Target, a bacterial CENP-V/GFA domain-containing protein (possibly a single domain of it): MGLTGGCQCGAIRYEVEGDPLTHALCHCIDCRRSAGAPMVAWTMFPTEAIRITGAPTTYASSTHGRRMFCSTCGTGLFYTNDQNLPGITDIQSATFDDPDAVPAQAHVQTADRIGWMENAHELPSFERYPPQD

Starting binder, an antibody Fv: VH: EVQLVESGGGLVQPGGSLRLSCAASGFDPGDYSIHWVRQAPGKGLEWVASILNDGSDPSYADSVKGRFTISADTSKNTAYLQMNSLRAEDTAVYYCARGLVEVFLHPFLFLYWGQGTLVTVSS VL: DIQMTQSPSSLSASVGDRVTITCRASQSIDRYLAWYQQKPGKAPKLLIYSAKYRFSGVPSRFSGSRSGTDFTLTISSLQPEDFATYYCQQTGFPPGTFGQGTKVEIK

Predicted starting complex, target first:
Amino acid sequence: MGLTGGCQCGAIRYEVEGDPLTHALCHCIDCRRSAGAPMVAWTMFPTEAIRITGAPTTYASSTHGRRMFCSTCGTGLFYTNDQNLPGITDIQSATFDDPDAVPAQAHVQTADRIGWMENAHELPSFERYPPQD
Amino acid sequence: EVQLVESGGGLVQPGGSLRLSCAASGFDPGDYSIHWVRQAPGKGLEWVASILNDGSDPSYADSVKGRFTISADTSKNTAYLQMNSLRAEDTAVYYCARGLVEVFLHPFLFLYWGQGTLVTVSS
Amino acid sequence: DIQMTQSPSSLSASVGDRVTITCRASQSIDRYLAWYQQKPGKAPKLLIYSAKYRFSGVPSRFSGSRSGTDFTLTISSLQPEDFATYYCQQTGFPPGTFGQGTKVEIK
Repeated sequence: MGLTGGCQCGAIRYEVEGDPLTHALCHCIDCRRSAGAPMVAWTMFPTEAIRITGAPTTYASSTHGRRMFCSTCGTGLFYTNDQNLPGITDIQSATFDDPDAVPAQAHVQTADRIGWMENAHELPSFERYPPQD
Repeated sequence: EVQLVESGGGLVQPGGSLRLSCAASGFDPGDYSIHWVRQAPGKGLEWVASILNDGSDPSYADSVKGRFTISADTSKNTAYLQMNSLRAEDTAVYYCARGLVEVFLHPFLFLYWGQGTLVTVSS
Repeated sequence: DIQMTQSPSSLSASVGDRVTITCRASQSIDRYLAWYQQKPGKAPKLLIYSAKYRFSGVPSRFSGSRSGTDFTLTISSLQPEDFATYYCQQTGFPPGTFGQGTKVEIK
């Protein structure tokens, strides 16, 4: 059974067959700025394994890099680089319908990691909001 | 167009040294690994060494440890293989190949290869 | 080290034939296997990765499959440009071991 997912508003959906080639948490500056997030989770798949419904908008982030997102709701979805990753499409794994189906395996690009993210797991945590007293 | 170009091969006597270069061009900026893979005449392929393009994380096959040194110069997009104490069994075509650091579960997957440079070790 | 044993070492075939090449790993390598094609005097070219996915630009007559530690490359209808040597490689673990190769020759 494959994985499914999509953008927040539902205008773009995808199905993917098989296991990802890798699942990584990327801390690089470009990913952080592109998503507006301290890190981005990526699952790599062969492009032919992915079926997309809807029309994502593409931003040319470099000569060969392409970031694809939903122009209606802003959700980042895919990344390709036909030179560095030919035939491979990255999917932002937080956009899976079941994001726990495939666990992340490593942090990458931690040279660019926001300093306070190194120990984020040590921050106080609350199942909901912190107590008001 | 992306290219990997090896140079520095030639004829050398046993016990001698050679330095191979692998120049990368046409790639976007970013992290990658460079590998050396050799093929003796009429034989199969054997991985030799690898390094990240920033010069970190060199790794070697057991058959060359202590004799070969891999290095990289980020400013020139070039990796080097210093081969010392060469033996007849080191005779081969030496290819450089690019690994995908982003596909870290497949570190030995080689999408791009150079055309190779011949090293002949004989008296 | 993980050993990769290819069979056959060579085969002769005609244009249009179905060709099957096998590769056995000495231990589990999951799906971390690639197939390469090499023509004389040329560098290898990637055909199949992760056991079954065709690399960009590879014709659909090439396919890969896995059963446990046994891997198969199939060429469904051999073409003149397919006469070459084929290598499998385990891609996941040092030293990235290659099989010894299978030469496909014209009959």

The site combined strand and loop residues of the target. The strands offered a largely nonpolar surface that included Leu21, Thr22, Ala24, Met44, Pro46, Ala106 and Val108. The loops supplied polar groups around His64, Gln83 and Asn84, along with the ring of Pro86. In the starting design, heavy-chain CDR-H3 covered much of the strand surface, CDR-H1 faced the polar loops, and light-chain aromatics in and beside CDR-L2 met Leu21, Pro46 and Pro86.

Every structure and binding outcome described here was computed, and none was measured. Residues are numbered sequentially along each chain, not by an antibody numbering scheme. Each mutant carried one substitution made on the incumbent, the best design up to that point.

## Mutant 1: heavy-chain Arg98→Tyr

The Arg98→Tyr variant was predicted to be about the same as the incumbent in binding. Heavy-chain Arg98, at the base of CDR-H3, had formed a hydrogen bond with target Asn84, and tyrosine bonded to the backbone of that residue instead. Heavy-chain Asp28 also gained a backbone hydrogen bond to Asn84, and light-chain Ser56 came against target Pro86, with no clear net benefit. One polar link had apparently been traded for a comparable one, and the starting design remained the incumbent.

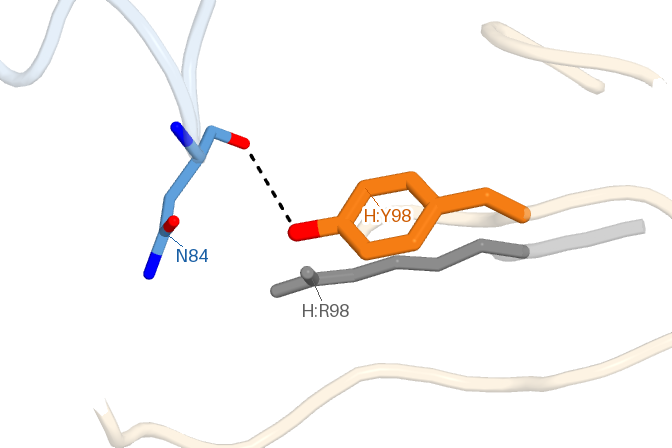
Heavy-chain Arg98→Tyr beside target Asn84, with the old side chain in gray, the new one in orange and the target in blue. Dashes in these pictures mark polar contacts in a single prediction; the discussion ignores those that don't recur across predictions.

## Mutant 2: heavy-chain Glu102→Gly

Predicted affinity for the target was reduced after Glu102→Gly. In CDR-H3, the glutamate had rested against target Met44 while making a backbone hydrogen bond to target Thr22. The mutant could not be placed on the target with confidence, so its contacts were unknown. Glycine has no side chain to cover Met44 and makes a loop more flexible, either of which might have unsettled CDR-H3. Glu102 was kept.

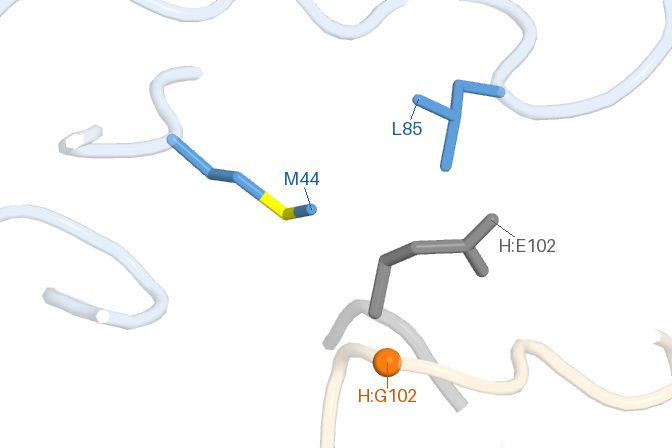
Heavy-chain Glu102→Gly, shown with target Met44 and Leu85.

## Mutant 3: heavy-chain Phe27→Tyr

What Phe27→Tyr did in the model was leave binding roughly as it was. The CDR-H1 phenylalanine had packed against target Gln83, whereas tyrosine only grazed Gln83 and Asn84, and its hydroxyl found no partner on the target. The hydrogen bond from heavy-chain Arg98 to Asn84 also disappeared. These contacts seemed to count for little in this design, and the substitution was not carried forward.

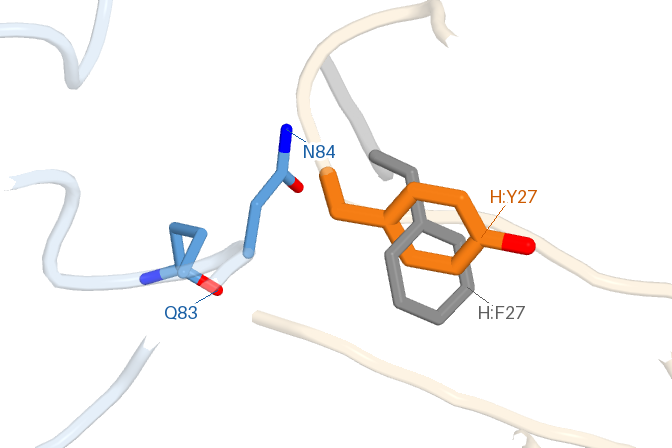
Heavy-chain Phe27→Tyr near target Gln83 and Asn84.

## Mutant 4: light-chain Phe55→Leu

Benchmarked against the incumbent, the Phe55→Leu variant ranked lower for predicted binding. The CDR-L2 phenylalanine had lain against target Pro86, which leucine hardly reached. Light-chain Tyr49 also lost its packing with target Pro46. A flat aromatic face is a good partner for a proline ring, and the smaller, branched leucine probably could not supply the same surface. Phe55 stayed.

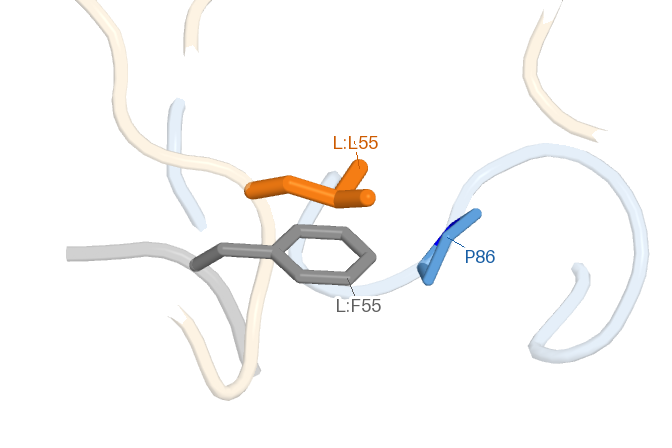
Light-chain Phe55→Leu next to target Pro86.

## Mutant 5: heavy-chain His106→Tyr

Given His106→Tyr, the variant was expected to surpass the incumbent in binding the target. The CDR-H3 histidine had only brushed target Leu21, while tyrosine packed against it. A larger ring with more nonpolar surface plausibly suited the leucine better.

The CDR-H1 contacts shifted as well. Heavy-chain Gly26 and Asp28 lost their backbone hydrogen bonds to target Gln83, and Phe27 no longer packed there. Asp28 instead bonded to the backbone of target Gly65 and used its own backbone to engage Asn84, so the gain may not have been purely local. This mutant became the incumbent.

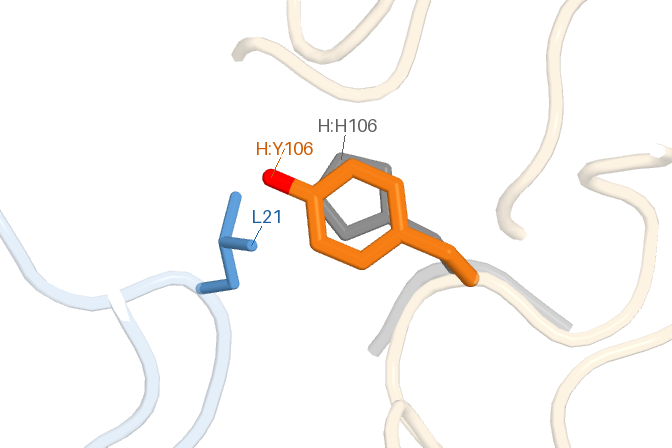
Heavy-chain His106→Tyr alongside target Leu21.

## Mutant 6: heavy-chain Phe104→His

For the Phe104→His variant, the modelled interface bound worse. In the incumbent, this CDR-H3 phenylalanine lay across target Thr22, Ala24, Gln105 and Ala106. Histidine kept Ala106 and picked up Val108 but left the rest. CDR-H1 also moved back toward target Gln83, with heavy-chain Asp28 gaining a hydrogen bond to His64 and losing those to Gly65, Asn81 and Asn84. The smaller, more polar ring was probably a poor match for a patch lined by methyl groups, and Phe104 was retained.

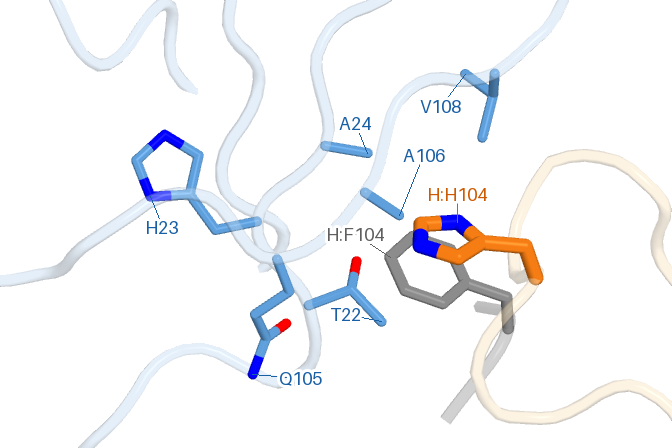
Heavy-chain Phe104→His among target Thr22, His23, Ala24, Gln105, Ala106 and Val108.

## Mutant 7: light-chain Tyr53→Leu

The Tyr53→Leu variant was predicted to be a weaker binder than the incumbent. Both side chains packed against target Pro46 from CDR-L2, so the contacts did not explain the drop. The tyrosine ring may simply have covered the proline better than leucine could. The substitution was discarded.

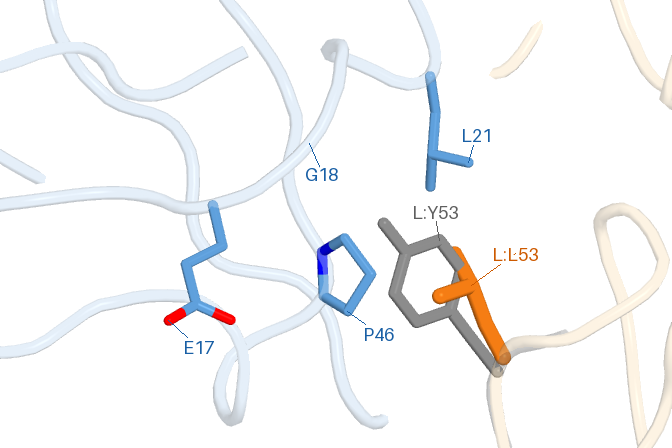
Light-chain Tyr53→Leu with target Glu17, Gly18, Leu21 and Pro46.

## Mutant 8: heavy-chain Arg98→Met

Computed affinity fell after Arg98→Met. The arginine was by now only in glancing contact with target Asn84, and methionine made no lasting contact with the target at all. Heavy-chain framework residue Val2 also lost its packing against target Gln83. Arginine and the tyrosine tried earlier both carry hydrogen-bond donors, and methionine's lack of one may have suited this polar loop poorly. The incumbent was unchanged.

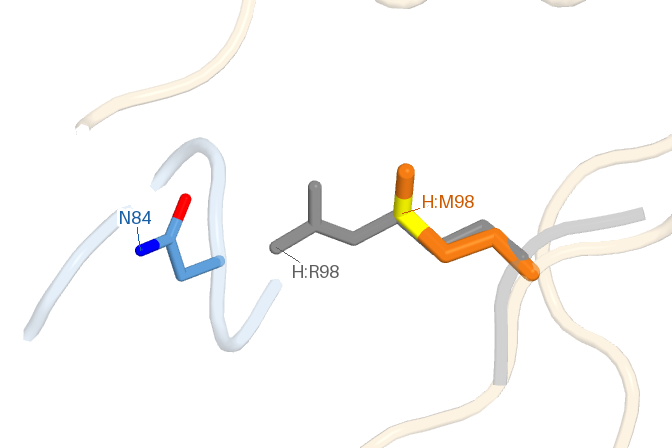
Heavy-chain Arg98→Met near target Asn84.

## Mutant 9: heavy-chain Val103→Leu

What Val103→Leu did, according to the prediction, was boost binding. In the incumbent, the CDR-H3 valine sat just within reach of target Leu21, Thr22, Met44, Leu85 and Ile88. Leucine, longer by one carbon, packed properly against Leu21, Met44 and Ile88, which suggested that valine had left a hydrophobic hollow underfilled. Nearby, light-chain Tyr53 gained contact with Leu21 and light-chain Tyr49 lost contact with target Pro46. The new incumbent carried heavy-chain Leu103 together with Tyr106.

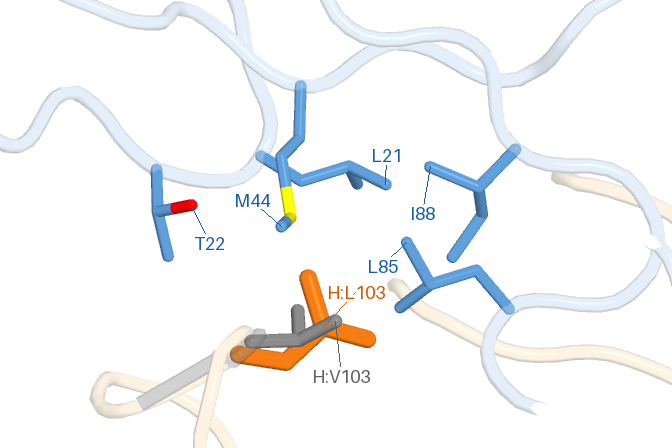
Heavy-chain Val103→Leu among target Leu21, Thr22, Met44, Leu85 and Ile88.

## Mutant 10: heavy-chain Tyr112→Lys

Set against the incumbent, the Tyr112→Lys variant ranked about equally for predicted binding. At the end of CDR-H3, tyrosine had hydrogen-bonded to the backbone of target Gln83 and leaned on Pro86. Lysine held no steady contact with the target, and the contacts did not explain why this cost so little. An interaction visible in a model is not necessarily one the interface depends on. With nothing gained, Tyr112 stayed.

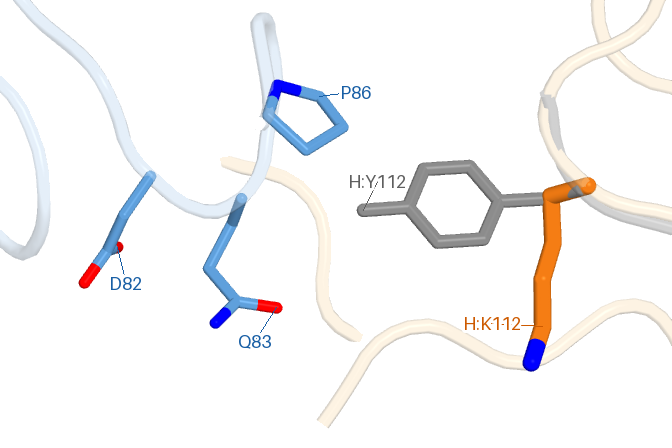
Heavy-chain Tyr112→Lys near target Asp82, Gln83 and Pro86.

## Mutant 11: heavy-chain Asp28→Leu

With Asp28→Leu, the variant was expected to fall short of the incumbent in binding. This CDR-H1 aspartate had been the hub of a polar network. It hydrogen-bonded to target Ser62, His64 and Asn81 and to the backbone of His64 and Gly65, packed against Thr63 and His64, and bonded to Asn84 through its own backbone.

Leucine merely rested on target Gln83, and heavy-chain Glu102 lost its backbone hydrogen bond to target Thr22. A small carboxylate can accept hydrogen bonds from several directions, while a hydrocarbon of similar size accepts none, which most likely accounted for the loss. Asp28 was kept.

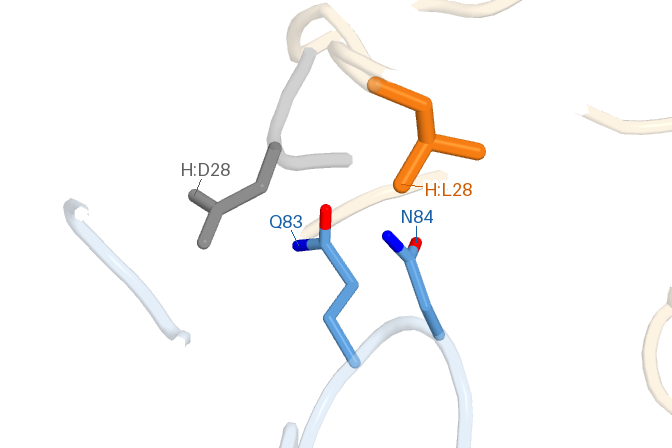
Heavy-chain Asp28→Leu with target Gln83 and Asn84, the old binder laid onto the new pose.

## Mutant 12: light-chain Tyr53→Leu

When Tyr53→Leu was tried on the incumbent containing heavy-chain Leu103, the interface was predicted to bind worse. Tyrosine now spanned target Leu21 and Pro46, and leucine kept only Pro46. Losing Leu21 could not be the whole reason, since the same substitution had ranked lower before that contact existed. Both results fitted a preference for a broad aromatic ring here, and Tyr53 remained.

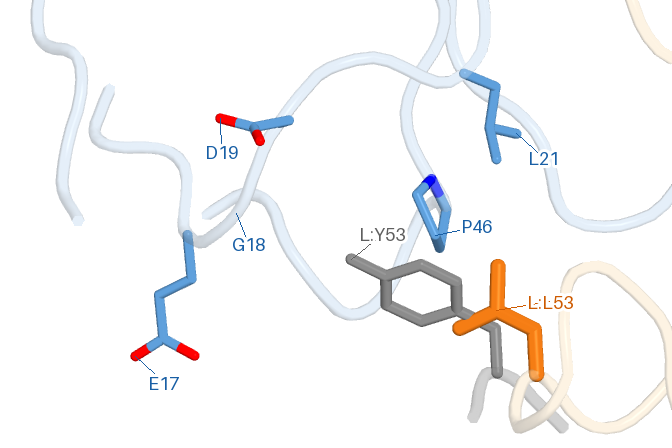
Light-chain Tyr53→Leu with target Glu17, Gly18, Asp19, Leu21 and Pro46.

## Mutant 13: heavy-chain Arg98→Tyr

Made on the current incumbent, the Arg98→Tyr variant was predicted to be the stronger binder. Arginine had only skimmed target Asn84, whereas tyrosine hydrogen-bonded to its backbone, and heavy-chain Phe27 settled against the same residue. In the starting design, this substitution had replaced an existing hydrogen bond and made little difference. Here it supplied a missing one, which may be why the outcome differed. Tyr98 was carried forward.

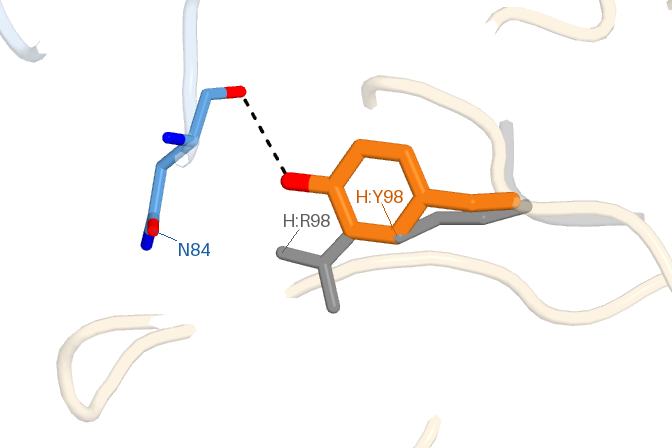
Heavy-chain Arg98→Tyr beside target Asn84.

## Mutant 14: heavy-chain Asp31→Ile

Predicted affinity improved after Asp31→Ile. The CDR-H1 aspartate had hydrogen-bonded to target Gln109, while isoleucine had no persistent contact with the target. Light-chain Ser56 gained packing against target Pro86, but that contact had also appeared in the first mutant without a clear benefit. The contacts therefore left the improvement unexplained. This mutant became the incumbent.

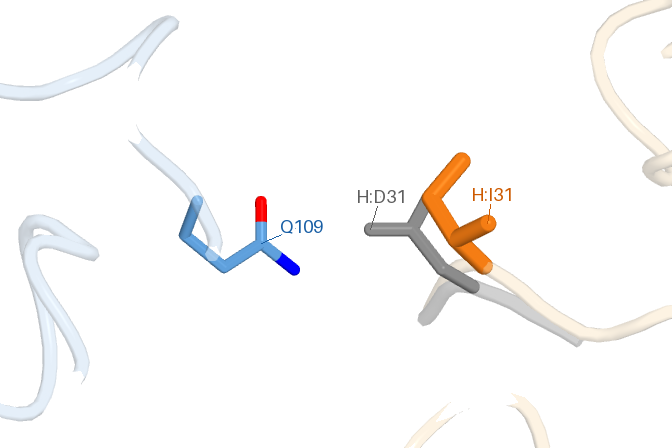
Heavy-chain Asp31→Ile near target Gln109.

## The resulting design

The best design overall: VH: EVQLVESGGGLVQPGGSLRLSCAASGFDPGIYSIHWVRQAPGKGLEWVASILNDGSDPSYADSVKGRFTISADTSKNTAYLQMNSLRAEDTAVYYCAYGLVELFLYPFLFLYWGQGTLVTVSS VL: DIQMTQSPSSLSASVGDRVTITCRASQSIDRYLAWYQQKPGKAPKLLIYSAKYRFSGVPSRFSGSRSGTDFTLTISSLQPEDFATYYCQQTGFPPGTFGQGTKVEIK

It carried heavy-chain Asp31→Ile, Arg98→Tyr, Val103→Leu and His106→Tyr, with the light chain unchanged. It ranked far above the starting design for predicted binding, and its interface was modelled with confidence.

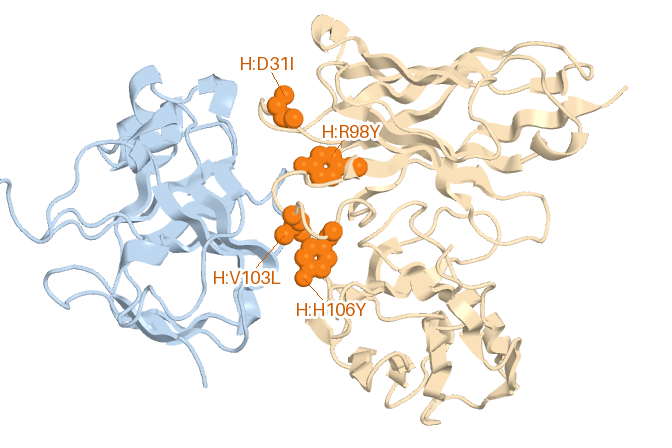
The whole final complex, with the target in pale blue, the binder in pale orange and the side chains that differ from the start as orange spheres.

## What the target wanted

On the strand surface, the predictions favored large nonpolar side chains from heavy-chain CDR-H3: Leu103 against target Leu21, Met44 and Ile88, Phe104 over the patch around Ala24 and Ala106, and Tyr106 on Leu21. They also favored aromatic rings at the target's prolines, with light-chain Tyr53 on Pro46 and light-chain Phe55 on Pro86.

At the polar loops, they favored hydrogen-bonding groups: heavy-chain Asp28 among target Ser62, His64, Gly65 and Asn81, and heavy-chain Tyr98 at the backbone of Asn84. Heavy-chain positions 27 and 112 tolerated the substitutions tried, and isoleucine was preferred at heavy-chain 31 for no evident reason.

The changes to avoid, on these predictions, were leucine in place of the light-chain aromatics, histidine at heavy-chain 104, nonpolar side chains at heavy-chain 28 or 98, and, with less structural certainty, glycine at heavy-chain 102.